# Editing a helical minibinder against a BON domain-containing protein

The starting design is a 76-residue, three-helix minibinder that lays its first two helices against a BON domain-containing protein from a Dehalococcoidia bacterium. All structures and binding outcomes here are computed predictions, and none comes from an experiment.

Target sequence: MTAQEALLPMAETDVDLWEDVHEALLLAEPTSVSDIKIAVEDGVVVLEGVVRTEVAKQLAPAIVGAVPGVKRVISRLVSDTELQIRVAAAITADPRFRRCGPIRVESFLGNVRLQGRVPSAEHKVLAEQIARQVPGVKAVINELTVGP

Starting binder: DLREFFERERRDFERLFEHFLRLAARSGNPPEAAREFRNAFLNTLAFYREYGVNSEALREFEEFYDVFLEWLRRLQ

Predicted starting complex, target first:
Amino acid sequence: MTAQEALLPMAETDVDLWEDVHEALLLAEPTSVSDIKIAVEDGVVVLEGVVRTEVAKQLAPAIVGAVPGVKRVISRLVSDTELQIRVAAAITADPRFRRCGPIRVESFLGNVRLQGRVPSAEHKVLAEQIARQVPGVKAVINELTVGP
Amino acid sequence: DLREFFERERRDFERLFEHFLRLAARSGNPPEAAREFRNAFLNTLAFYREYGVNSEALREFEEFYDVFLEWLRRLQ
């Protein structure tokens, strides 16, 4: 998106609706709302971004849908809860990790942190590669240590 | 320990539910708004159950559903 595109006006009714939707989400959770991108066209609202919780992911569209003037909501939200679960599951499902100890997975607005001990440098690299492939992961902070 | 994990989820639900109640009262179609919120909440519970969590935090979540049902009754 260029600066010129950011300056192009929406239709007046879409601008008003965007403001109402933005305010509705702002009061819910400042951190989660600040990472949500809102697009409005002809009463159709598109939500995109990473939110902290699965509750926020599932309920934000229902809240937006309650705003007068919203005709339809299309949600592309991903939650940190979802990312933590999916990354952990993806690593655990890989046979090369069958005999490894636990790997702690945390996500903050799509930034995934891996902590724990793995048997080799290859395991450390592989865990990061697996995490990066999970949809919605923005970055991986690899804090795994190598040791017996 | 799942306690800190579900405390964050519960806190977000409380904030979103209170906010939804205010918005739904001024909605152009309060019954439809309530139905969409109910479905979103049920989807959230389904997600937690799929994750395999049987915890005190999940039970507390289900208690919030009872509060939501009481609100629906008062709208009708």

The binder's Phe13, Leu16 and Phe37 gather around a nonpolar stretch of target helix bearing Val55, Leu59 and Ile63. Nearby, binder Glu9 hydrogen bonds to the backbone of target Glu54 and Val55. Binder His19 reaches target Ala24 at one end of the site, while binder Phe47 and Tyr51 meet target Ile85 at the other.

Each design is made from the best sequence so far, called the parent sequence, and compared with it. Edits are carried forward only when predicted binding improves.

## His19Ile

What happens when a polar position turns nonpolar? Binder His19 hydrogen bonds to the backbone of target Ala24 and touches target Leu27 and Ile63. With His19Ile, predicted binding is unchanged. Isoleucine gives up the bond but rests against target Leu27, Ala28 and Ile63, so nonpolar contact may compensate.

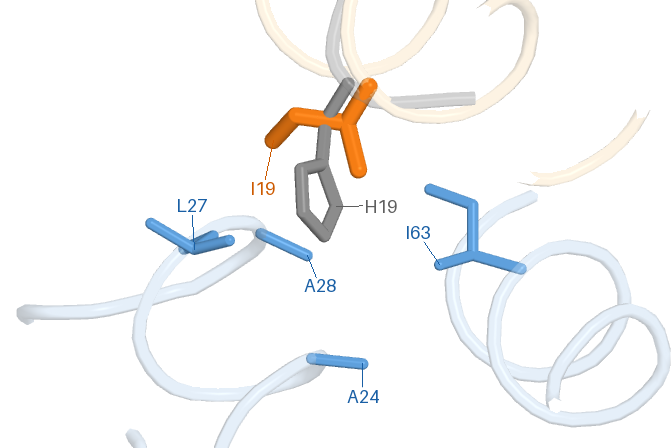
His19Ile near target Ala24, Leu27, Ala28 and Ile63, with the old side chain gray, the new one orange and target residues blue. These views use one predicted model apiece and draw its polar contacts as dashes; the text goes by what most predictions agree on, which may be fewer bonds.

## His19Gln and Val67Pro

How does an amide fare at the same position? His19Gln replaces the ring bonded to target Ala24, and Val67Pro changes a third-helix binder residue with no lasting target contact. The result is a predicted gain, and this becomes the parent sequence. Gln19 keeps the bond and adds target Ala28, while binder Asp12, Arg15 and Leu16 now meet target Pro30. The first helix may sit better, but neither edit can be credited alone.

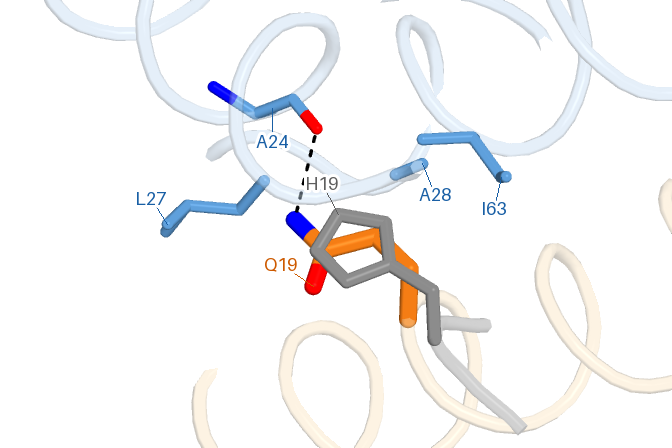
His19Gln beside target Ala24, Leu27, Ala28 and Ile63.

## Leu16Pro, Ser27Gly and Phe41Leu

What do Leu16Pro, Ser27Gly and Phe41Leu do together? Binder Leu16 sits among target Pro30, Val55, Ala56, Leu59 and Ile63, binder Ser27 grazes target Ala66, and binder Phe41 touches target Leu59. Predicted binding is much weaker. Pro16 loses target Pro30, Val55 and Ala56, and Gly27 drops out of contact, though Leu41 still reaches Leu59. Proline lacks the backbone NH that a helix needs, making it a plausible but unproven culprit.

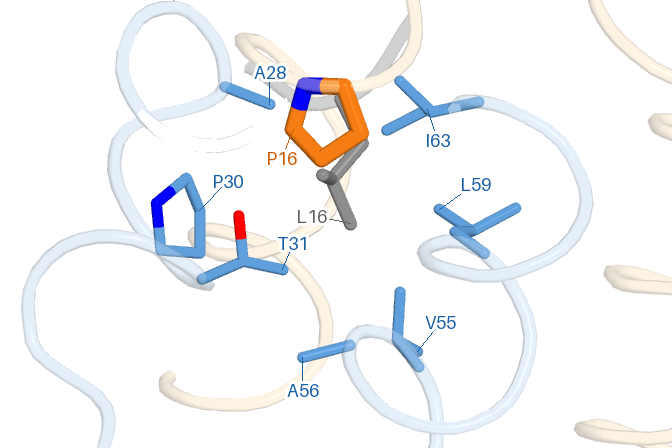
Leu16Pro among target Ala28, Pro30, Val55, Ala56, Leu59 and Ile63.

## Phe5Arg and Phe47Ala

What follows when two aromatic rings go? Phe5Arg removes one lying against target Thr81, and Phe47Ala one spanning target Glu54, Thr81, Glu82 and Ile85. Predicted binding holds steady. Arg5 only brushes the target and Ala47 keeps just Glu54, but binder Tyr51 now hydrogen bonds to that glutamate and touches target Glu82, perhaps making up the difference.

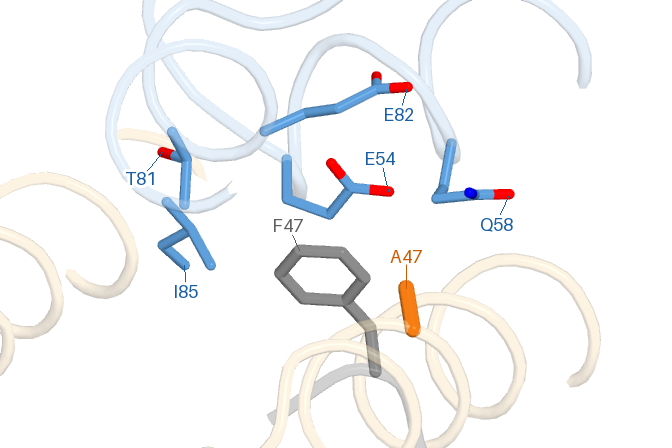
Phe47Ala near target Glu54, Thr81, Glu82 and Ile85.

## Leu16Met

Does the shape of a central side chain matter? Leu16Met puts an unbranched chain where leucine touches target Pro30, Val55, Ala56, Leu59 and Ile63. There is no predicted gain or loss. Methionine trades target Pro30 for Ala28 and Ala60 and keeps the rest, suggesting that this hollow accepts more than one nonpolar shape.

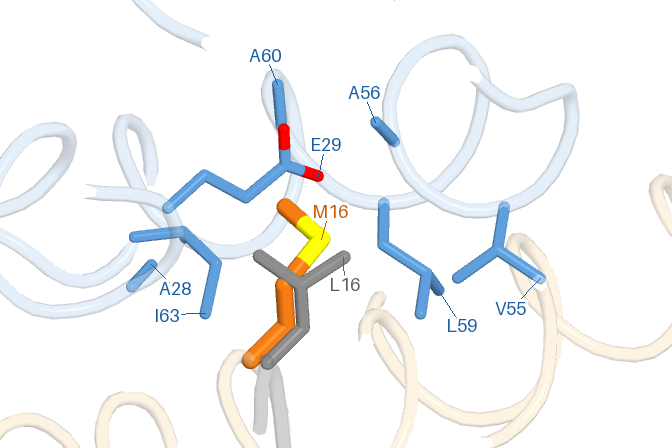
Leu16Met among target Ala28, Val55, Ala56, Leu59, Ala60 and Ile63.

## Glu9Asn

And if an acid becomes a shorter amide? Glu9Asn changes the binder residue that lies along target Thr53 and bonds to the backbone of target Glu54 and Val55. The predicted loss is large. Asn9 still touches Thr53 and Val55, but the bonds are gone. Backbone NH groups at the start of a helix welcome a carboxylate, and asparagine probably lacks both the charge and the reach.

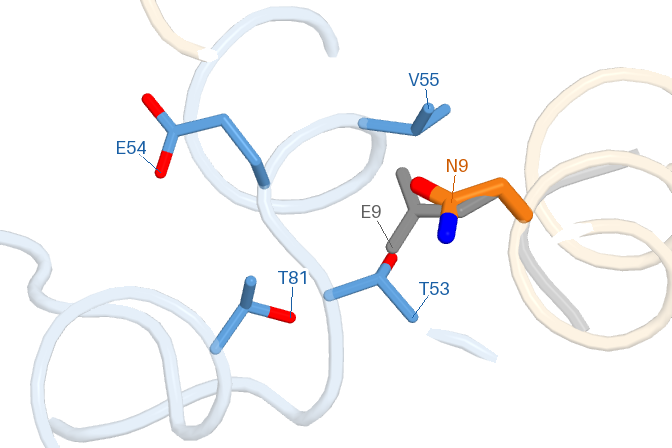
Glu9Asn beside target Thr53, Glu54 and Val55.

## Gln19Asn

How does shortening play out farther along the helix? Gln19Asn trims the amide that bonds to target Ala24 and touches target Leu27, Ala28 and Ile63. Predicted binding stays about level. Asn19 keeps the backbone bond and shifts toward target Leu26, while the binder's contacts with target Pro30 lapse. This edge of the site appears adaptable.

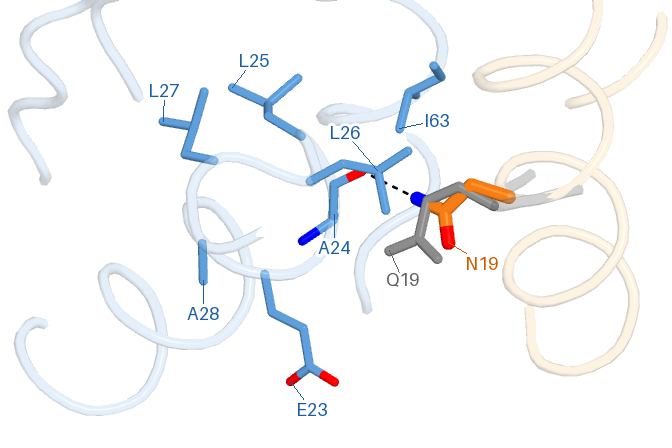
Gln19Asn near target Ala24, Leu26, Leu27, Ala28 and Ile63.

## Arg8Leu and Tyr48Arg

What comes of removing one positive charge and adding another? Arg8Leu replaces a residue touching target Thr53 near the like-charged target Arg52, and Tyr48Arg replaces a ring against target Glu54. The pair is predicted to weaken binding. Leu8 contacts Arg52 and Thr53, but Arg48 finds no stable partner, and binder Glu9 loses some contact with Glu54. Poorer cover of that glutamate may outweigh any relief of repulsion, though the edits are not separated.

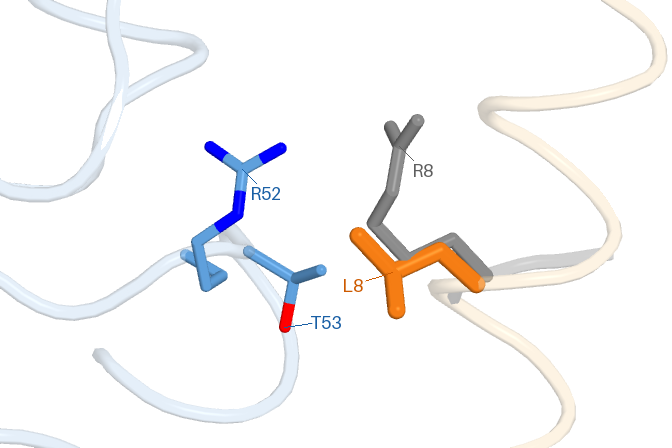
Arg8Leu beside target Arg52 and Thr53.

## Phe5Ser, Arg8Tyr and Glu9Thr

How does the first helix respond to Phe5Ser, Arg8Tyr and Glu9Thr? The old residues meet target Thr81, target Thr53 and the target's Glu54–Val55 backbone, respectively. Predicted binding is reduced. Ser5 and Tyr8 only skim their partners, and Thr9 has no sustained contact. Losing the glutamate's bonds is a likely contributor, as with Glu9Asn.

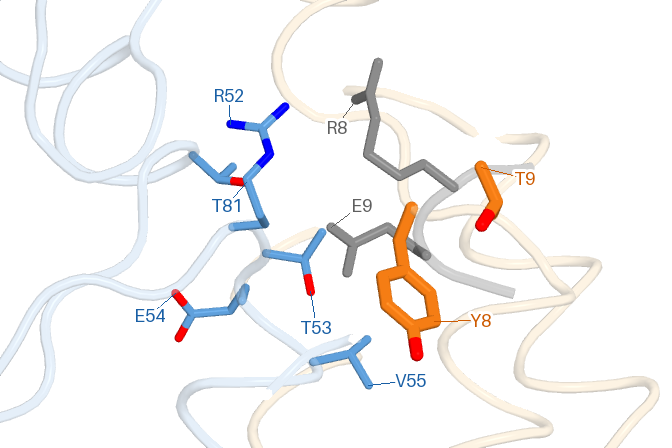
Glu9Thr and Arg8Tyr near target Arg52, Thr53, Glu54 and Val55.

## Leu23Ala, Arg26Tyr and Phe41Glu

What about Leu23Ala, Arg26Tyr and Phe41Glu? Binder Leu23 rests on target Ala24, Ile63 and Val67, binder Arg26 grazes target Pro68, and binder Phe41 meets target Leu59. A large predicted loss follows. Ala23 and Glu41 make only faint contact, and Tyr26 makes none that lasts. Stripping nonpolar cover and putting a charge beside target Leu59 could both be costly.

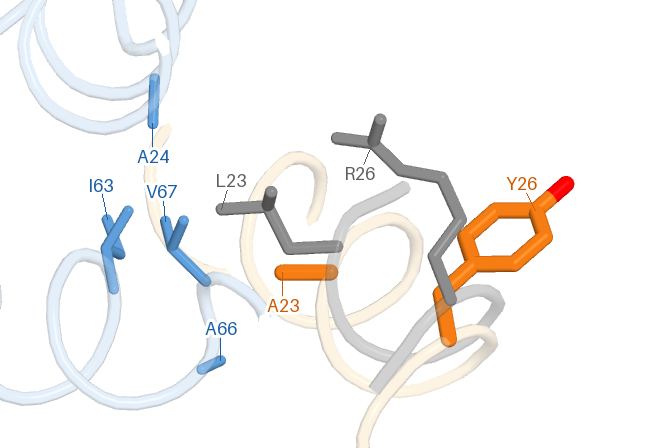
Leu23Ala and Arg26Tyr near target Ala24, Ile63, Ala66 and Val67.

## Phe5Leu, Arg26Ala and Phe47Trp

What does a bigger ring do? Phe47Trp enlarges the one facing target Glu54, Thr81, Glu82 and Ile85, alongside Phe5Leu at target Thr81 and Arg26Ala at the fringe near target Pro68. Predicted binding is unchanged. Trp47 has the same partners as phenylalanine, Leu5 adds target Ile85, and Ala26 remains marginal. The extra bulk seems to buy little.

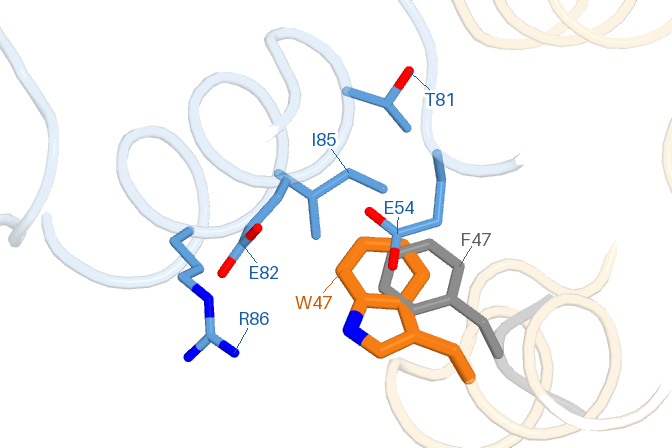
Phe47Trp beside target Glu54, Thr81, Glu82, Ile85 and Arg86.

## Phe47Ala

What does Phe47Ala do by itself? It again removes the ring spanning target Glu54, Thr81, Glu82 and Ile85, this time leaving binder Phe5 in place. Predicted binding is improved, and the edit joins the parent sequence. Ala47 touches only Glu54, while binder Tyr51 again gains Glu54 and Glu82. The smaller residue may let its neighbour settle against the target. The earlier pairing suggests that Phe5Arg cancelled this benefit.

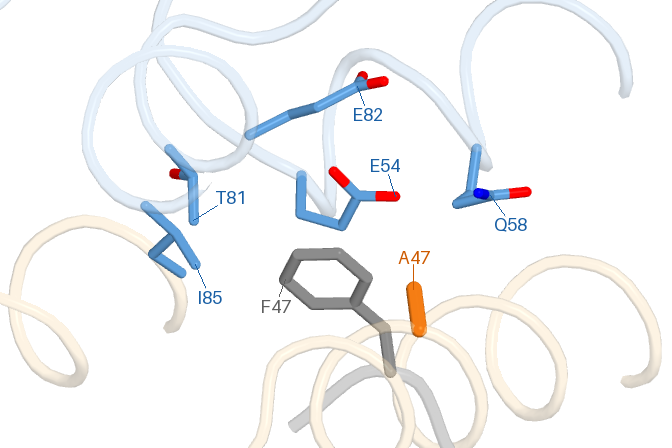
Phe47Ala with target Glu54, Gln58, Thr81, Glu82 and Ile85.

## Leu16Met, Tyr51Phe and Glu70Arg

How much does a hydroxyl count? Tyr51Phe removes the one bonded to target Glu54. With it come Leu16Met, in the hollow by target Val55 and Leu59, and Glu70Arg, away from the interface. Predicted binding is about the same. Phe51 loses the bond but adds target Thr81, Met16 leans toward target Thr31 and Ala60, and Arg70 stays clear. The hydroxyl appears dispensable in this combination.

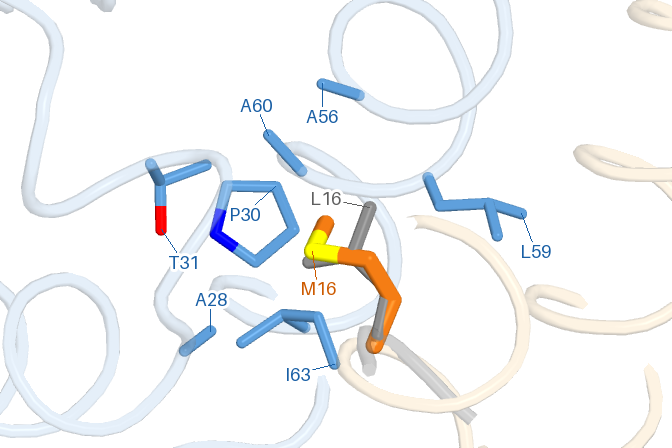
Leu16Met among target Pro30, Thr31, Leu59 and Ala60.

## Phe5Arg, Tyr48Phe and Tyr51Phe

And if both of these tyrosines change? Tyr48Phe and Tyr51Phe alter rings against target Glu54, while Phe5Arg replaces the ring on target Thr81. Again, predicted binding does not shift appreciably. All three new residues keep their predecessors' neighbours, although the bond to Glu54 disappears. The rings probably matter more here than their hydroxyls.

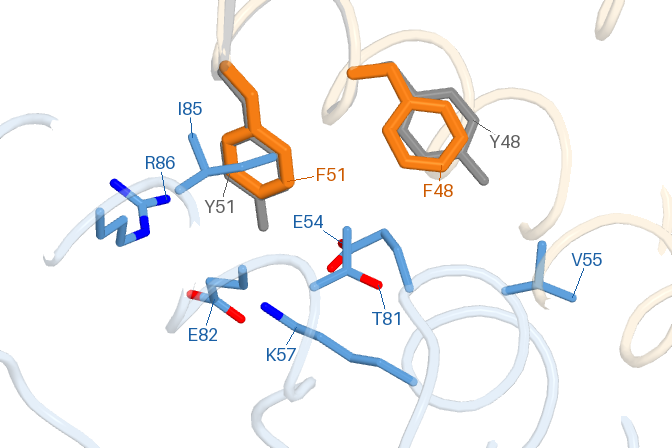
Tyr51Phe and Tyr48Phe near target Glu54, Glu82 and Ile85.

## Phe6Met, Phe41Tyr and Tyr51Phe

How does Tyr51Phe fare alongside Phe6Met and Phe41Tyr? Binder Tyr51 meets target Glu54, Glu82 and Ile85, binder Phe6 has no regular target contact, and binder Phe41 now only grazes target Leu59. Predicted binding is stronger, so all three edits enter the parent sequence. Phe51 adds target Thr81, while Met6 and Tyr41 stay peripheral. Elsewhere, binder Phe13 gains target Val55 and binder Leu16 regains target Ile63. A subtle repacking may be responsible, but no single edit can claim it.

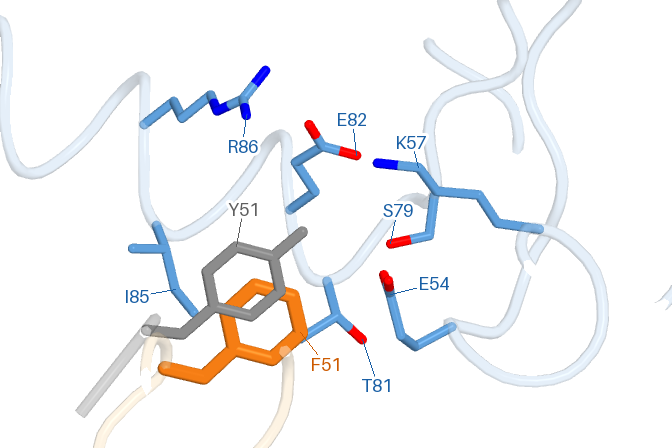
Tyr51Phe beside target Glu54, Thr81, Glu82 and Ile85.

## Glu9Gly

What if position 9 has no side chain at all? Glu9Gly removes the carboxylate bonded to the backbone of target Glu54 and Val55. This is predicted to weaken binding. Gly9 hardly reaches target Thr53 and Val55, and the missing bonds are again the likely cause. The contacts do not explain why asparagine cost more on its earlier parent sequence.

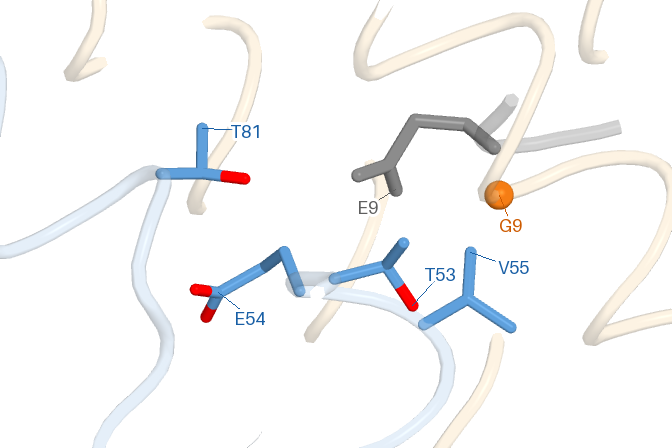
Glu9Gly near target Thr53, Glu54 and Val55.

## Phe13Leu, Arg15Lys and Asn43Phe

What is the combined effect of Phe13Leu, Arg15Lys and Asn43Phe? Binder Phe13 covers target Val55 and Leu59, binder Arg15 touches target Pro30, and binder Asn43 touches target Gln58. Predicted binding is greatly reduced. The design cannot be placed reliably on the target, so its contacts are unknown. A gap at position 13 or crowding at 43 is possible, but both are conjecture.

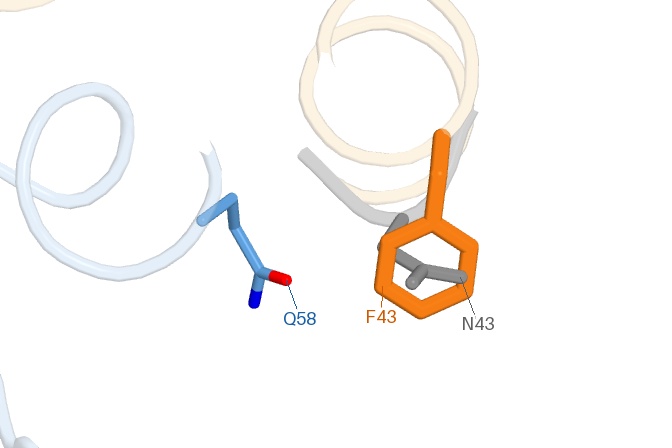
Asn43Phe beside target Gln58, with the variant laid onto the parent sequence's pose.

## Gln19Asn and Ala47Lys

What does a positive charge do at position 47? Ala47Lys lengthens the residue touching target Glu54, while Gln19Asn shortens the one bonded to target Ala24. The outcome is a predicted loss. Asn19 keeps its bond, and Lys47 touches Glu54 but comes close to target Lys57. Because Gln19Asn alone was neutral earlier, repulsion between the lysines is a reasonable suspect.

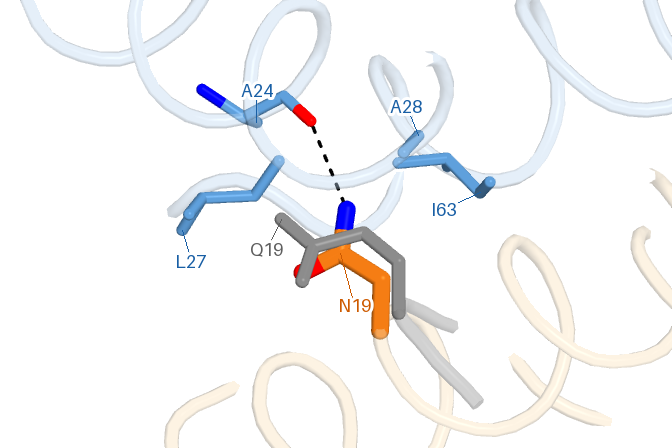
Gln19Asn near target Ala24, Leu27, Ala28 and Ile63.

## Leu16Gln

How does a polar residue of similar size behave at position 16? Leu16Gln puts an amide where leucine meets target Pro30, Val55, Ala56, Leu59 and Ile63. Predicted binding is far weaker. Of those partners, Gln16 retains only Leu59. Since methionine is tolerated, the likely problem is polarity, as an amide sheds water here with little to bond to in return.

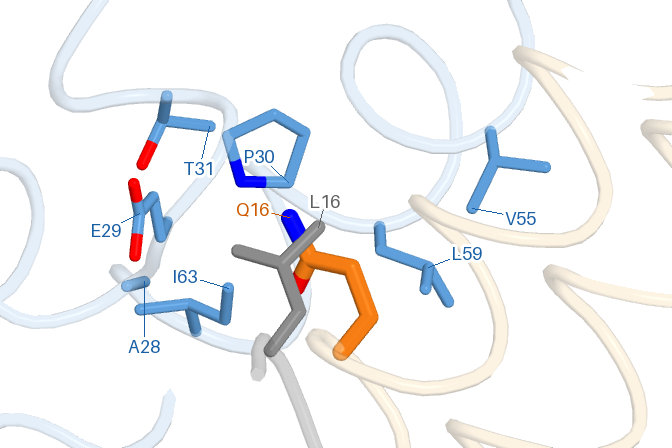
Leu16Gln among target Pro30, Val55, Leu59 and Ile63.

## What this target wants from a binder

The best design overall carries Phe6Met, His19Gln, Phe41Tyr, Phe47Ala, Tyr51Phe and Val67Pro. Its predicted binding is far stronger than that of the starting design, and its interface is modelled with confidence.

Final binder: DLREFMERERRDFERLFEQFLRLAARSGNPPEAAREFRNAYLNTLAAYREFGVNSEALREFEEFYDPFLEWLRRLQ

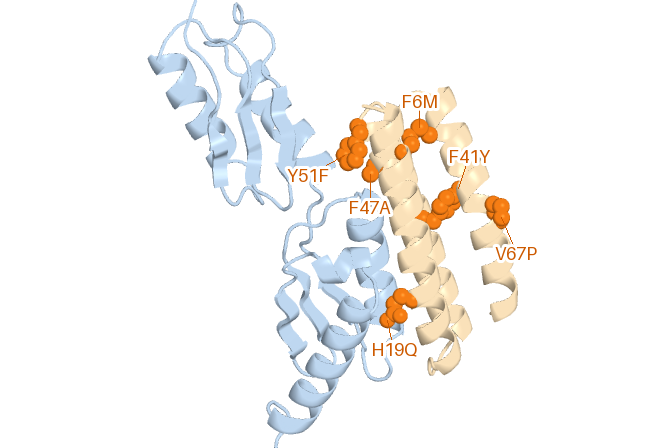
The whole final complex, with the target pale blue, the binder pale orange and side chains that differ from the start as orange spheres.

The predictions favor a nonpolar centre over target Val55, Leu59 and Ile63, with leucine or methionine at binder position 16. Binder Phe13, Leu23 and Phe37 extend that cover, though none is tested alone. They also favor glutamate at binder position 9, bonded to the target backbone at Glu54 and Val55.

At the edges, the predictions prefer a small residue at binder position 47, next to an aromatic ring at 51 that lies over target Glu54, Glu82 and Ile85. Binder position 19 is more permissive, accepting a hydrogen bond donor for target Ala24 or a nonpolar isoleucine.

The clearest things to avoid are replacing binder Glu9 with a short, uncharged residue and making position 16 polar. On weaker evidence from combined edits, the predictions also disfavor proline at binder position 16, a negative charge facing target Leu59 and a positive charge near target Lys57.